# Shaping a minibinder's interface with MraZ

The target was the transcriptional regulator MraZ from Actinomycetes.

Target sequence: MFVGSYPLRLDEKGRLALPVRYRELVADGMVIKKGQERCVYGLTMARVAEQSAALKSMAPADTNAGRMHARMSFGSMVEVEADKTGRITIPATLREYAGLDRDVVVVGVDTRFEIWDSGTWDAYVAEQEAVFAAMESEGMPTLS

Starting binder sequence: QEEEEEEEEIVLELIKEIREVEKQPSYEGFRELLRRIYRMYKRSKSKAYRRNLFQMLMDLRKKYQRFLARERRRRKNHHQ

The two are predicted to dock like this:
């Protein structure tokens, strides 16, 4: 279970020191991939296995839909390992996708953690708060 | 430090509640939890706690949107 929020920095080689409490959670290996928003997801190998099993039950891989779903779910995955100092290297392709520069925030969300550029995170928060303010004036969340 | 431990315990409990709503999804279950987390977010003081609550709120909203989409498809297919 990933929890907490950690303002951190990437070094010049794109390396990130994982929060200490996350290192035990990923001791058996981990994967990073493109997030749904412009961020990077971190997952345990156990979580990847669960997602793989769920995909097989939804759409068989021998169909176009099954092949497309597998590509979307696994196509950006990179297996990474923390070095002796607890750092992982985020490949340039994922750093470019998420706009990661120096200052990042890592946020735990139960089965995954997310790595956001700090500026992108702040902009995302500001945008979504405006959405919630509009919904609040309309009686949020009064969905029937 | 004691406040941080309390905030973390709250986050851990919310994660369990989200898991329960996912196991037995309903309009009221999602709406109640979204409403409660949003209220907690608005009242939160520490930056780390606010970030956690915010991301939990975003994640829960995505799960709710997927639930709504599945319910629309079930109703449409049932009518055909």
């Amino acid at each position: 279970m990933f929890v907490g929020s950690y303002p951190l920095r990437l070094d010049e080689k794109g390396r990130l020191a994982l929060p200490v409490r996350y290192r035990e959670l990923v001791a058996d290996g981990m994967v990073i991939k493109k997030g749904q928003e412009r961020c990077v997801y971190g997952l345990t190998m156990a979580r990847v296995a669960e997602q793989s099993a769920a995909l097989k039950s939804m759409a068989p891989a021998d169909t176009n839909a099954g092949r497309m779903h597998a590509r979307m779910s696994f196509g950006s995955m990179v297996e990474v390992e923390a070095d002796k100092t607890g750092r992982i290297t985020i490949p340039a392709t994922l750093r470019e996708y998420a706009g990661l520069d120096r200052d990042v925030v890592v946020v735990g969300v139960d089965t995954r953690f997310e790595i956001w550029d700090s500026g992108t995170w702040d902009a995302y928060v500001a945008e979504q708060e405006a959405v919630f303010a509009a919904m609040e004036s309309e009686g949020m969340p009064t969905l029937s | 430090q004691e406040e941080e431990e309390e905030e973390e315990e709250i986050v851990l409990e919310l994660i369990k509640e989200i898991r329960e709503v996912e196991k037995q999804p309903s309009y009221e279950g999602f709406r109640e939890l979204l409403r409660r987390i949003y209220r907690m977010y608005k009242r939160s003081k520490s930056k780390a706690y606010r970030r956690n609550l915010f991301q939990m709120l975003m994640d829960l909203r995505k799960k709710y949107q997927r639930f709504l989409a599945r319910e629309r498809r079930r109703r449409k297919n049932h009518h055909q």

All structures and effects described here were predicted by a model, and none was tested in the laboratory.

## Around the target's Gly4 and Ser5

The first variant carried R51M in binder helix 3, and its predicted affinity was far lower than that of the starting design, which remained the template. Arg51 had lain against the target's Ser5, Val105 and Trp121 and hydrogen-bonded to Ser5. Methionine kept the packing but lost the bond, suggesting that nonpolar contact alone was not enough here.

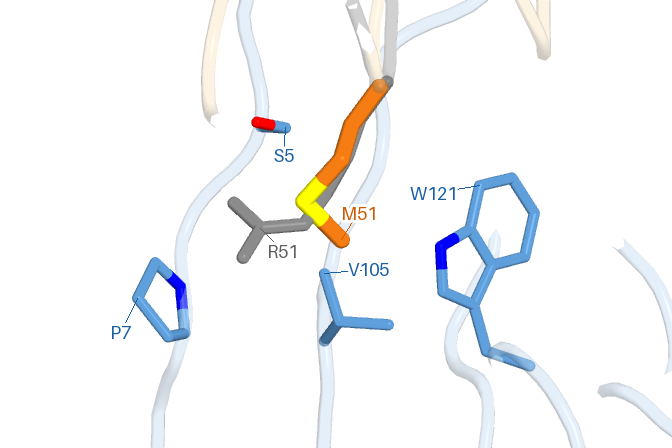
R51M beside target Ser5, Val105 and Trp121, with the old side chain in gray, the new one in orange and target residues in blue. Only one of the repeated predictions is pictured each time, with dashes for its possible hydrogen bonds; only those that persist from model to model count as bonds in the text.

Combining Y27H in helix 2 with R51K and N52T in helix 3 sent computed binding sharply down. Binder Tyr27 had no stable partner, whereas Arg51 had bonded to target Ser5, and Asn52 to the backbone of target Gly4 and Gly108. The variant could not be placed reliably, so its contacts could not identify a cause.

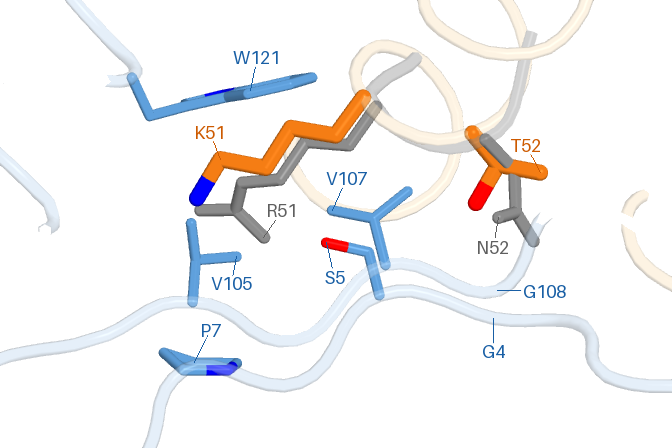
R51K and N52T near target Gly4, Ser5, Gly108 and Trp121.

## Polar contacts and their nonpolar neighbors

With M58V, R61L and K62S in helix 3, predicted affinity was much lower. Val58 retained target Tyr124 and Phe132 but no longer reached Gln128, Leu61 lost arginine's hydrogen bond to that glutamine, and Ser62 gave up a salt bridge to target Glu37. Shortening these side chains together may have left too little of the surface covered.

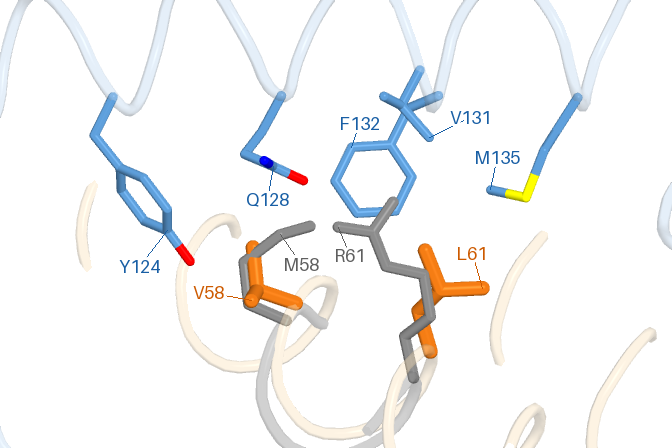
M58V and R61L with target Tyr124, Gln128 and Phe132.

E8A and L12F in helix 1, together with L57Q in helix 3, lowered computed binding. Ala8 lost a salt bridge to target Arg21 and contact with Val3. Phe12 reached that valine as well as target Met1, while Gln57 stayed against target Phe132. The missing charge pair or the polar amide beside an aromatic ring may have outweighed the added packing.

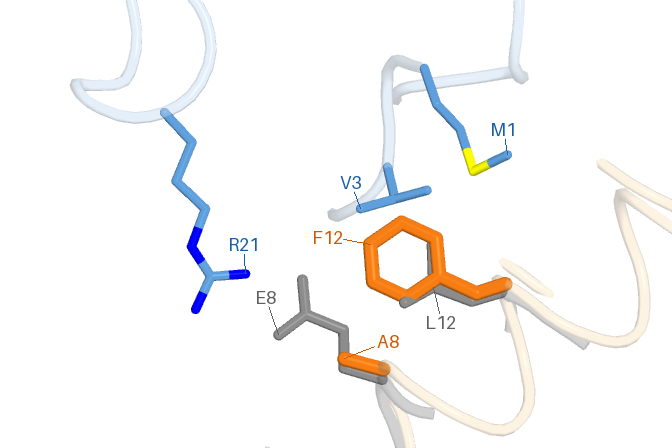
E8A and L12F beside target Met1, Val3 and Arg21.

A variant joining Y41M in helix 2 to R51K and Y64F in helix 3 had far lower predicted affinity. In the template, binder Tyr41 and Arg51 hydrogen-bonded to target Glu129 and Ser5, respectively, and Tyr64 rested on target Leu143. Methionine lacks tyrosine's hydroxyl, but without a dependable model of the complex, that was only one possible explanation.

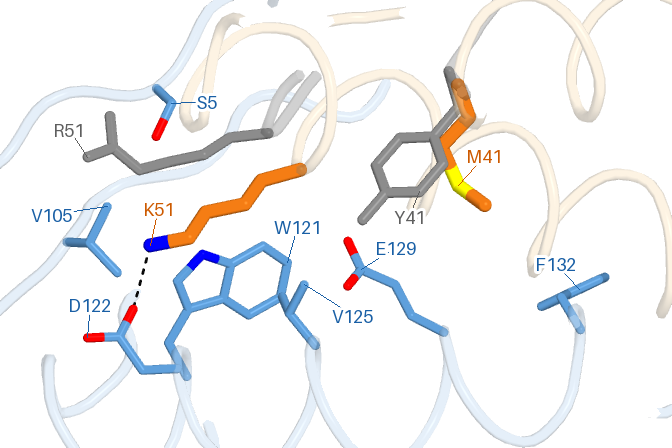
R51K and Y41M with target Ser5, Trp121 and Glu129.

K62H, alone in helix 3, left computed binding about the same. Lys62 had contacted target Gln36 and paired with Glu37, while lying near the positive charge of target Arg112. Histidine only grazed Gln36 and Glu37. Reduced repulsion may have offset the lost salt bridge, or the bridge may have contributed little.

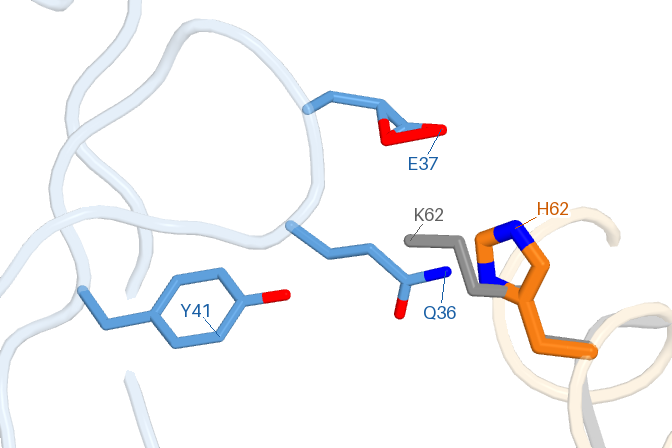
K62H near the target's Gln36, Glu37 and Tyr41.

When L12A, R31A and N52D were made in helices 1, 2 and 3, computed binding fell steeply. Leu12 had covered target Met1, Arg31 had skimmed target Pro141 and Thr142, and Asn52 had bonded to the target backbone. Aspartate might be costly there because it adds charge and cannot donate hydrogen bonds, but no trustworthy arrangement emerged to support the idea.

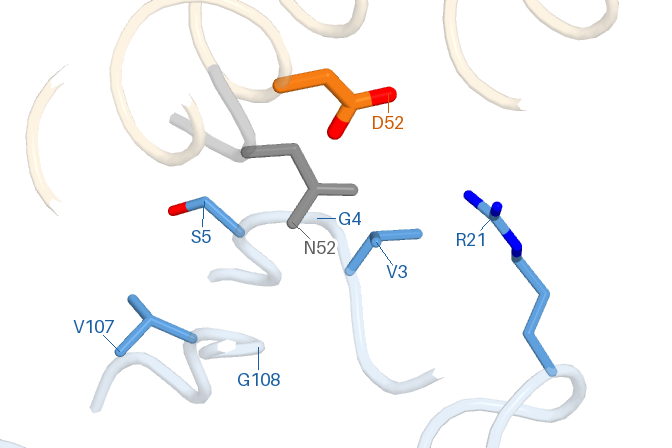
N52D with target Gly4, Ser5 and Gly108.

R51Y in helix 3 gave a lower predicted affinity than the template. Tyrosine preserved the packing against target Ser5, Val105 and Trp121, but hydrogen-bonded to target Asp122 instead of Ser5. The loss was milder than with methionine, so the new polar contact may have partly compensated for the old one.

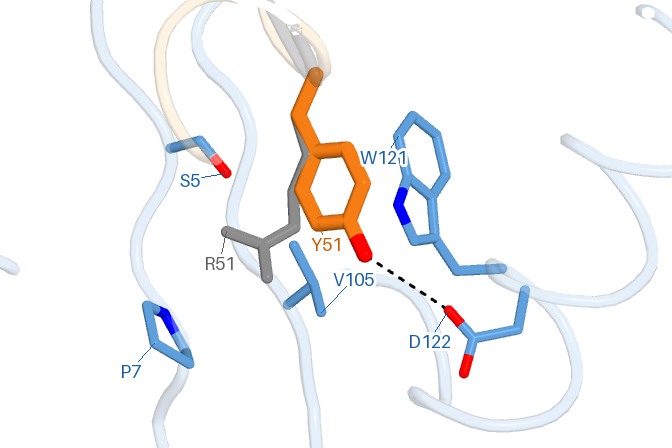
R51Y among target Ser5, Val105, Trp121 and Asp122.

The helix 3 mutations R61I, K62R and L68M drove computed binding far down. Ile61 kept target Phe132 but lost the bond to Gln128. Arg62 exchanged target Glu37 for Glu114 and Tyr124 while remaining near target Arg112, and Met68 lost a faint contact with target Leu143. These exchanges did not clearly account for so large a drop.

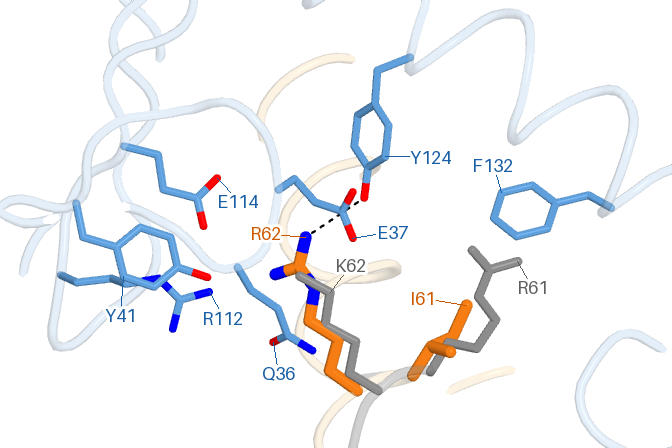
R61I and K62R with target Glu37, Arg112, Glu114, Tyr124 and Phe132.

## Helix 3 against the target's helix and strands

F54M in helix 3 raised predicted affinity, and this variant became the template. Phe54 had contacted target Trp121, Tyr124, Val125 and Gln128, of which methionine kept Val125 and Gln128. Nearby, binder Met58 shifted from target Phe132 onto Trp121 and Val125, and binder Arg61 lost its bond to Gln128. Binder Tyr38 also gained target Ala133. A flexible side chain in place of the rigid ring may have let its neighbors settle more favorably.

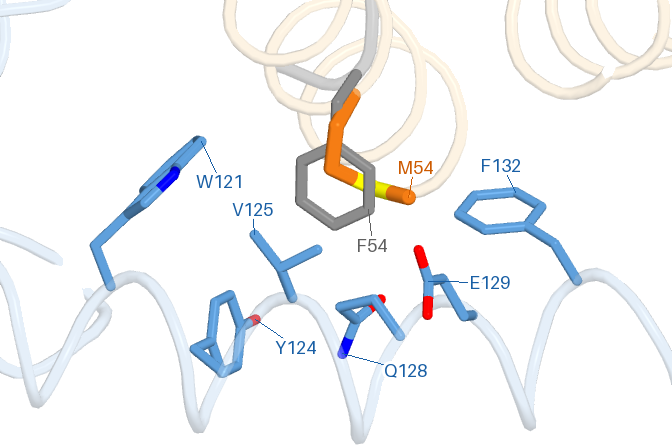
F54M against target Trp121, Tyr124, Val125 and Gln128.

On this template, R61L in helix 3 made little difference to computed binding. Arginine had lain against target Val131 and Phe132, whereas leucine met Phe132 and Met135. With its hydrogen bond already gone, arginine was apparently supplying mostly nonpolar contact, which leucine could also provide.

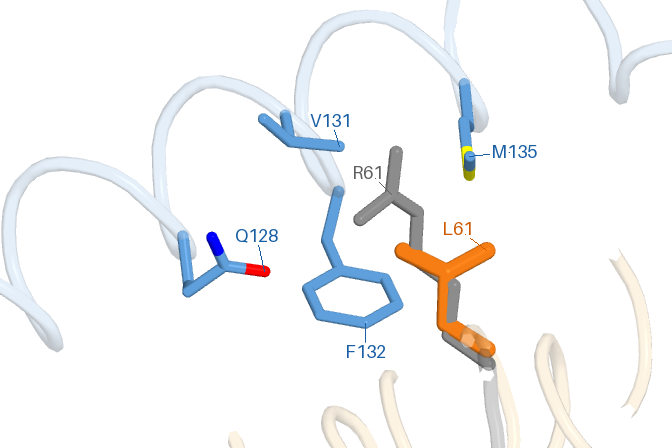
R61L beside target Val131, Phe132 and Met135.

Y27R in helix 2 was then combined with Q55A and R61L in helix 3. Computed binding went up, and all three mutations entered the template. Arg27 lost tyrosine's contact with target Thr142, and Leu61 stayed on target Phe132. Gln55 had touched target Val107, Val109 and Trp121 and bonded to Glu114, while alanine kept only Val107. Elsewhere, binder Val11 gained target Val3, and binder Arg50 lost its salt bridge to target Glu129. Removing an amide from a largely nonpolar site may have eased the fit, although Q55A was never tried alone.

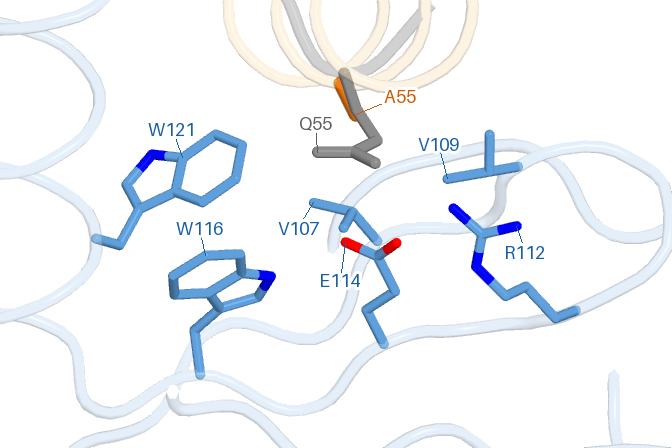
Q55A among target Val107, Val109, Glu114 and Trp121.

After N52A in helix 3, predicted affinity was essentially unchanged, and the template kept asparagine. Alanine still touched target Gly4 but lacked the hydrogen bonds to the backbone of Gly4 and Gly108. Those bonds therefore seemed dispensable in this template. The earlier losses with threonine and aspartate could have reflected their shape or charge, or the accompanying mutations.

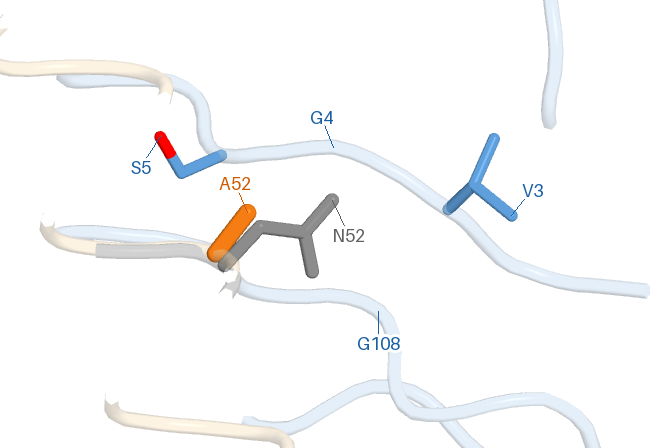
N52A beside target Gly4 and Gly108.

Introducing R35K in helix 2 with M58F and R72F in helix 3 brought computed binding down. Lys35 gained contact with target Glu136, and position 72 stayed clear of the target. Phe58 kept methionine's partners, target Trp121, Tyr124, Val125 and Gln128, and added Phe132. The added contacts did not explain the decline, though a rigid ring may have fitted less comfortably.

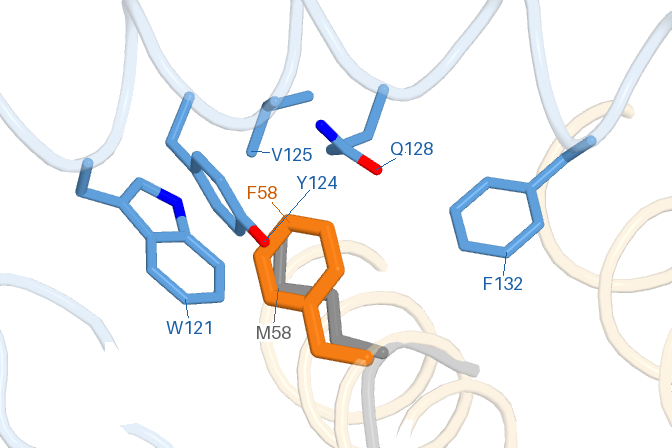
M58F with target Trp121, Tyr124, Val125, Gln128 and Phe132.

## The interface rim and the site by target Val107

With I15T in helix 1, predicted affinity held about level, and the template was retained. Threonine contacted target Met1 and Asp110 just as isoleucine had. Both side chains branch at the beta carbon, and this partly polar site seemed to accept either.

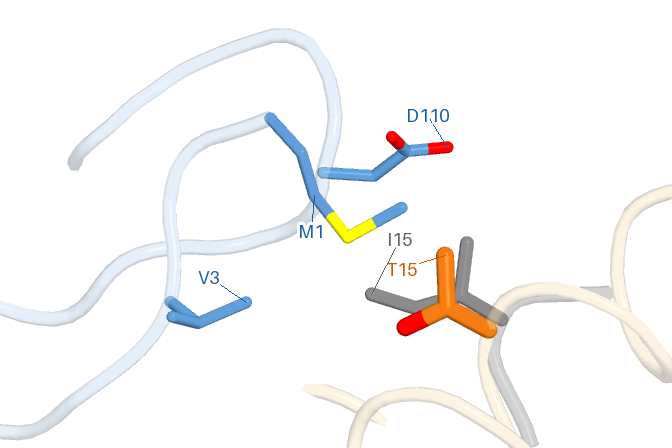
I15T near target Met1, Val3 and Asp110.

R31Q in helix 2 produced no appreciable change in computed binding and was not carried forward. Arginine had no lasting partner in this template, whereas glutamine reached target Met140. This peripheral contact appeared to add little.

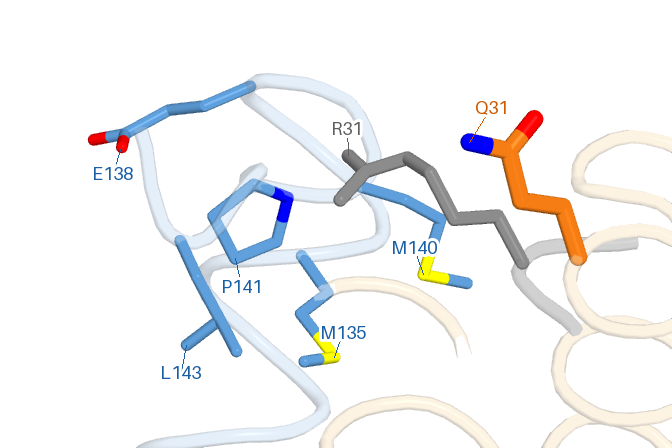
R31Q with target Glu138, Met140 and Pro141.

For R31K in helix 2 plus A55H and L68K in helix 3, predicted affinity was far lower. Lys31 reached target Met140, and Lys68 only brushed target Leu143, where leucine had fitted closely. His55 restored the contacts glutamine once made, including the bond to target Glu114. Meanwhile, binder Val11 and Leu12 lost target Val3 and Met1, and Asn52 lost its bond to target Gly108. Bulk at position 55 may have displaced the binder, though its effect was not isolated.

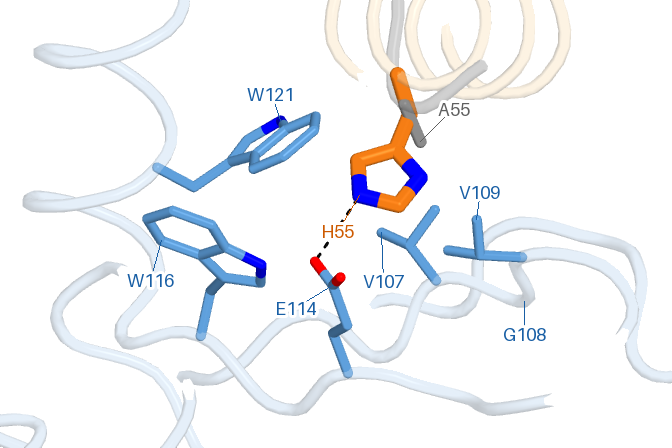
A55H among target Val107, Val109, Glu114 and Trp121.

R19Y in helix 1, made with R50Y and Y64F in helix 3, caused a large fall in computed binding. Arg19 had formed a salt bridge with target Asp110, Arg50 had scarcely reached target Glu129, and Tyr64 had no consistent partner. Tyrosine cannot replace that charge pair, a plausible cost, but the variant's placement was too uncertain to tell.

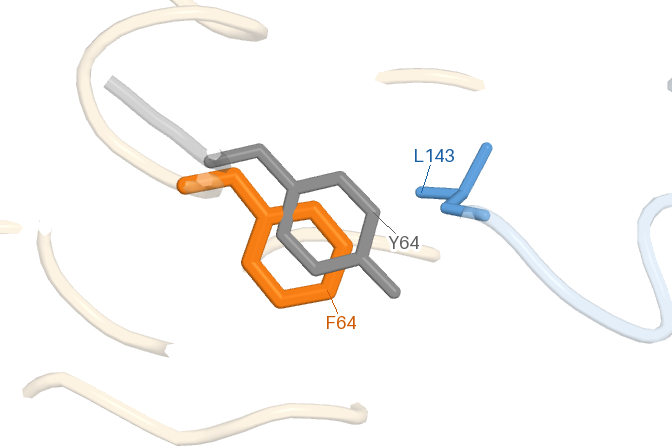
Y64F near target Leu143.

Q65R in helix 3 left predicted affinity much as it was, so the template kept glutamine. Both side chains made only glancing contact with target Leu143, and the added charge found no acidic partner on the target.

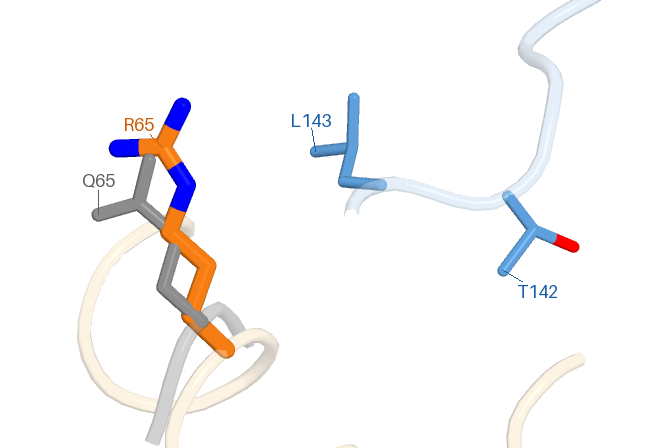
Q65R beside target Thr142 and Leu143.

## The whole interface

The best design carried Y27R, F54M, Q55A and R61L. Its predicted affinity was far higher than that of the starting design, and its interface was modelled with confidence.

Final binder sequence: QEEEEEEEEIVLELIKEIREVEKQPSREGFRELLRRIYRMYKRSKSKAYRRNLMAMLMDLLKKYQRFLARERRRRKNHHQ

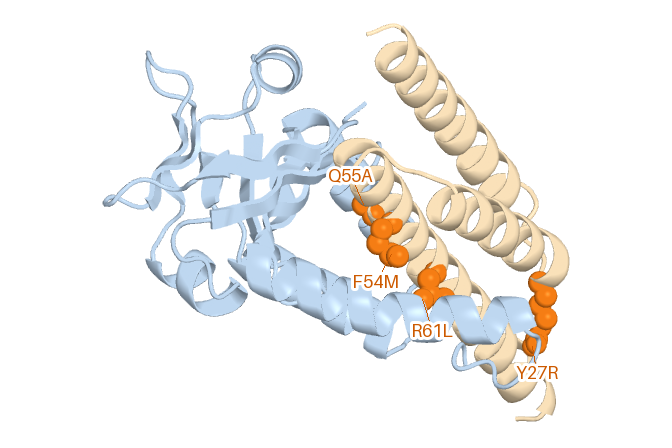
The final complex, with the target in pale blue, the binder in pale orange and side chains that differ from the start as orange spheres.

The predictions favored a nonpolar, adaptable face on binder helix 3. Methionines at 54 and 58 lay along the target helix around Trp121 and Val125, leucines at 57 and 61 met target Phe132, and a small alanine at 55 faced target Val107. Binder Val11, Leu12 and Ile15 covered the target's N-terminus, while Tyr38 and Leu68 extended the packing to target Phe132 and Leu143.

Among polar residues, the clearest computed preference was for binder Arg51, bonded to target Ser5. The best design also retained salt bridges from binder Glu8, Arg19, Lys42 and Asp59 to target Arg21, Asp110, Glu136 and Arg112, respectively, and a hydrogen bond from binder Tyr41 to target Glu129, although none was probed alone. Binder positions 15, 31, 52, 61, 62 and 65 each tolerated a single substitution.

The predictions argued against replacing Arg51 and, less certainly because the mutations came in groups, against bulk at 55, valine or phenylalanine at 58, and removing the charges at 8 and 19. Overall, they favored side chains that let their neighbors fit over those that simply touched more of the target.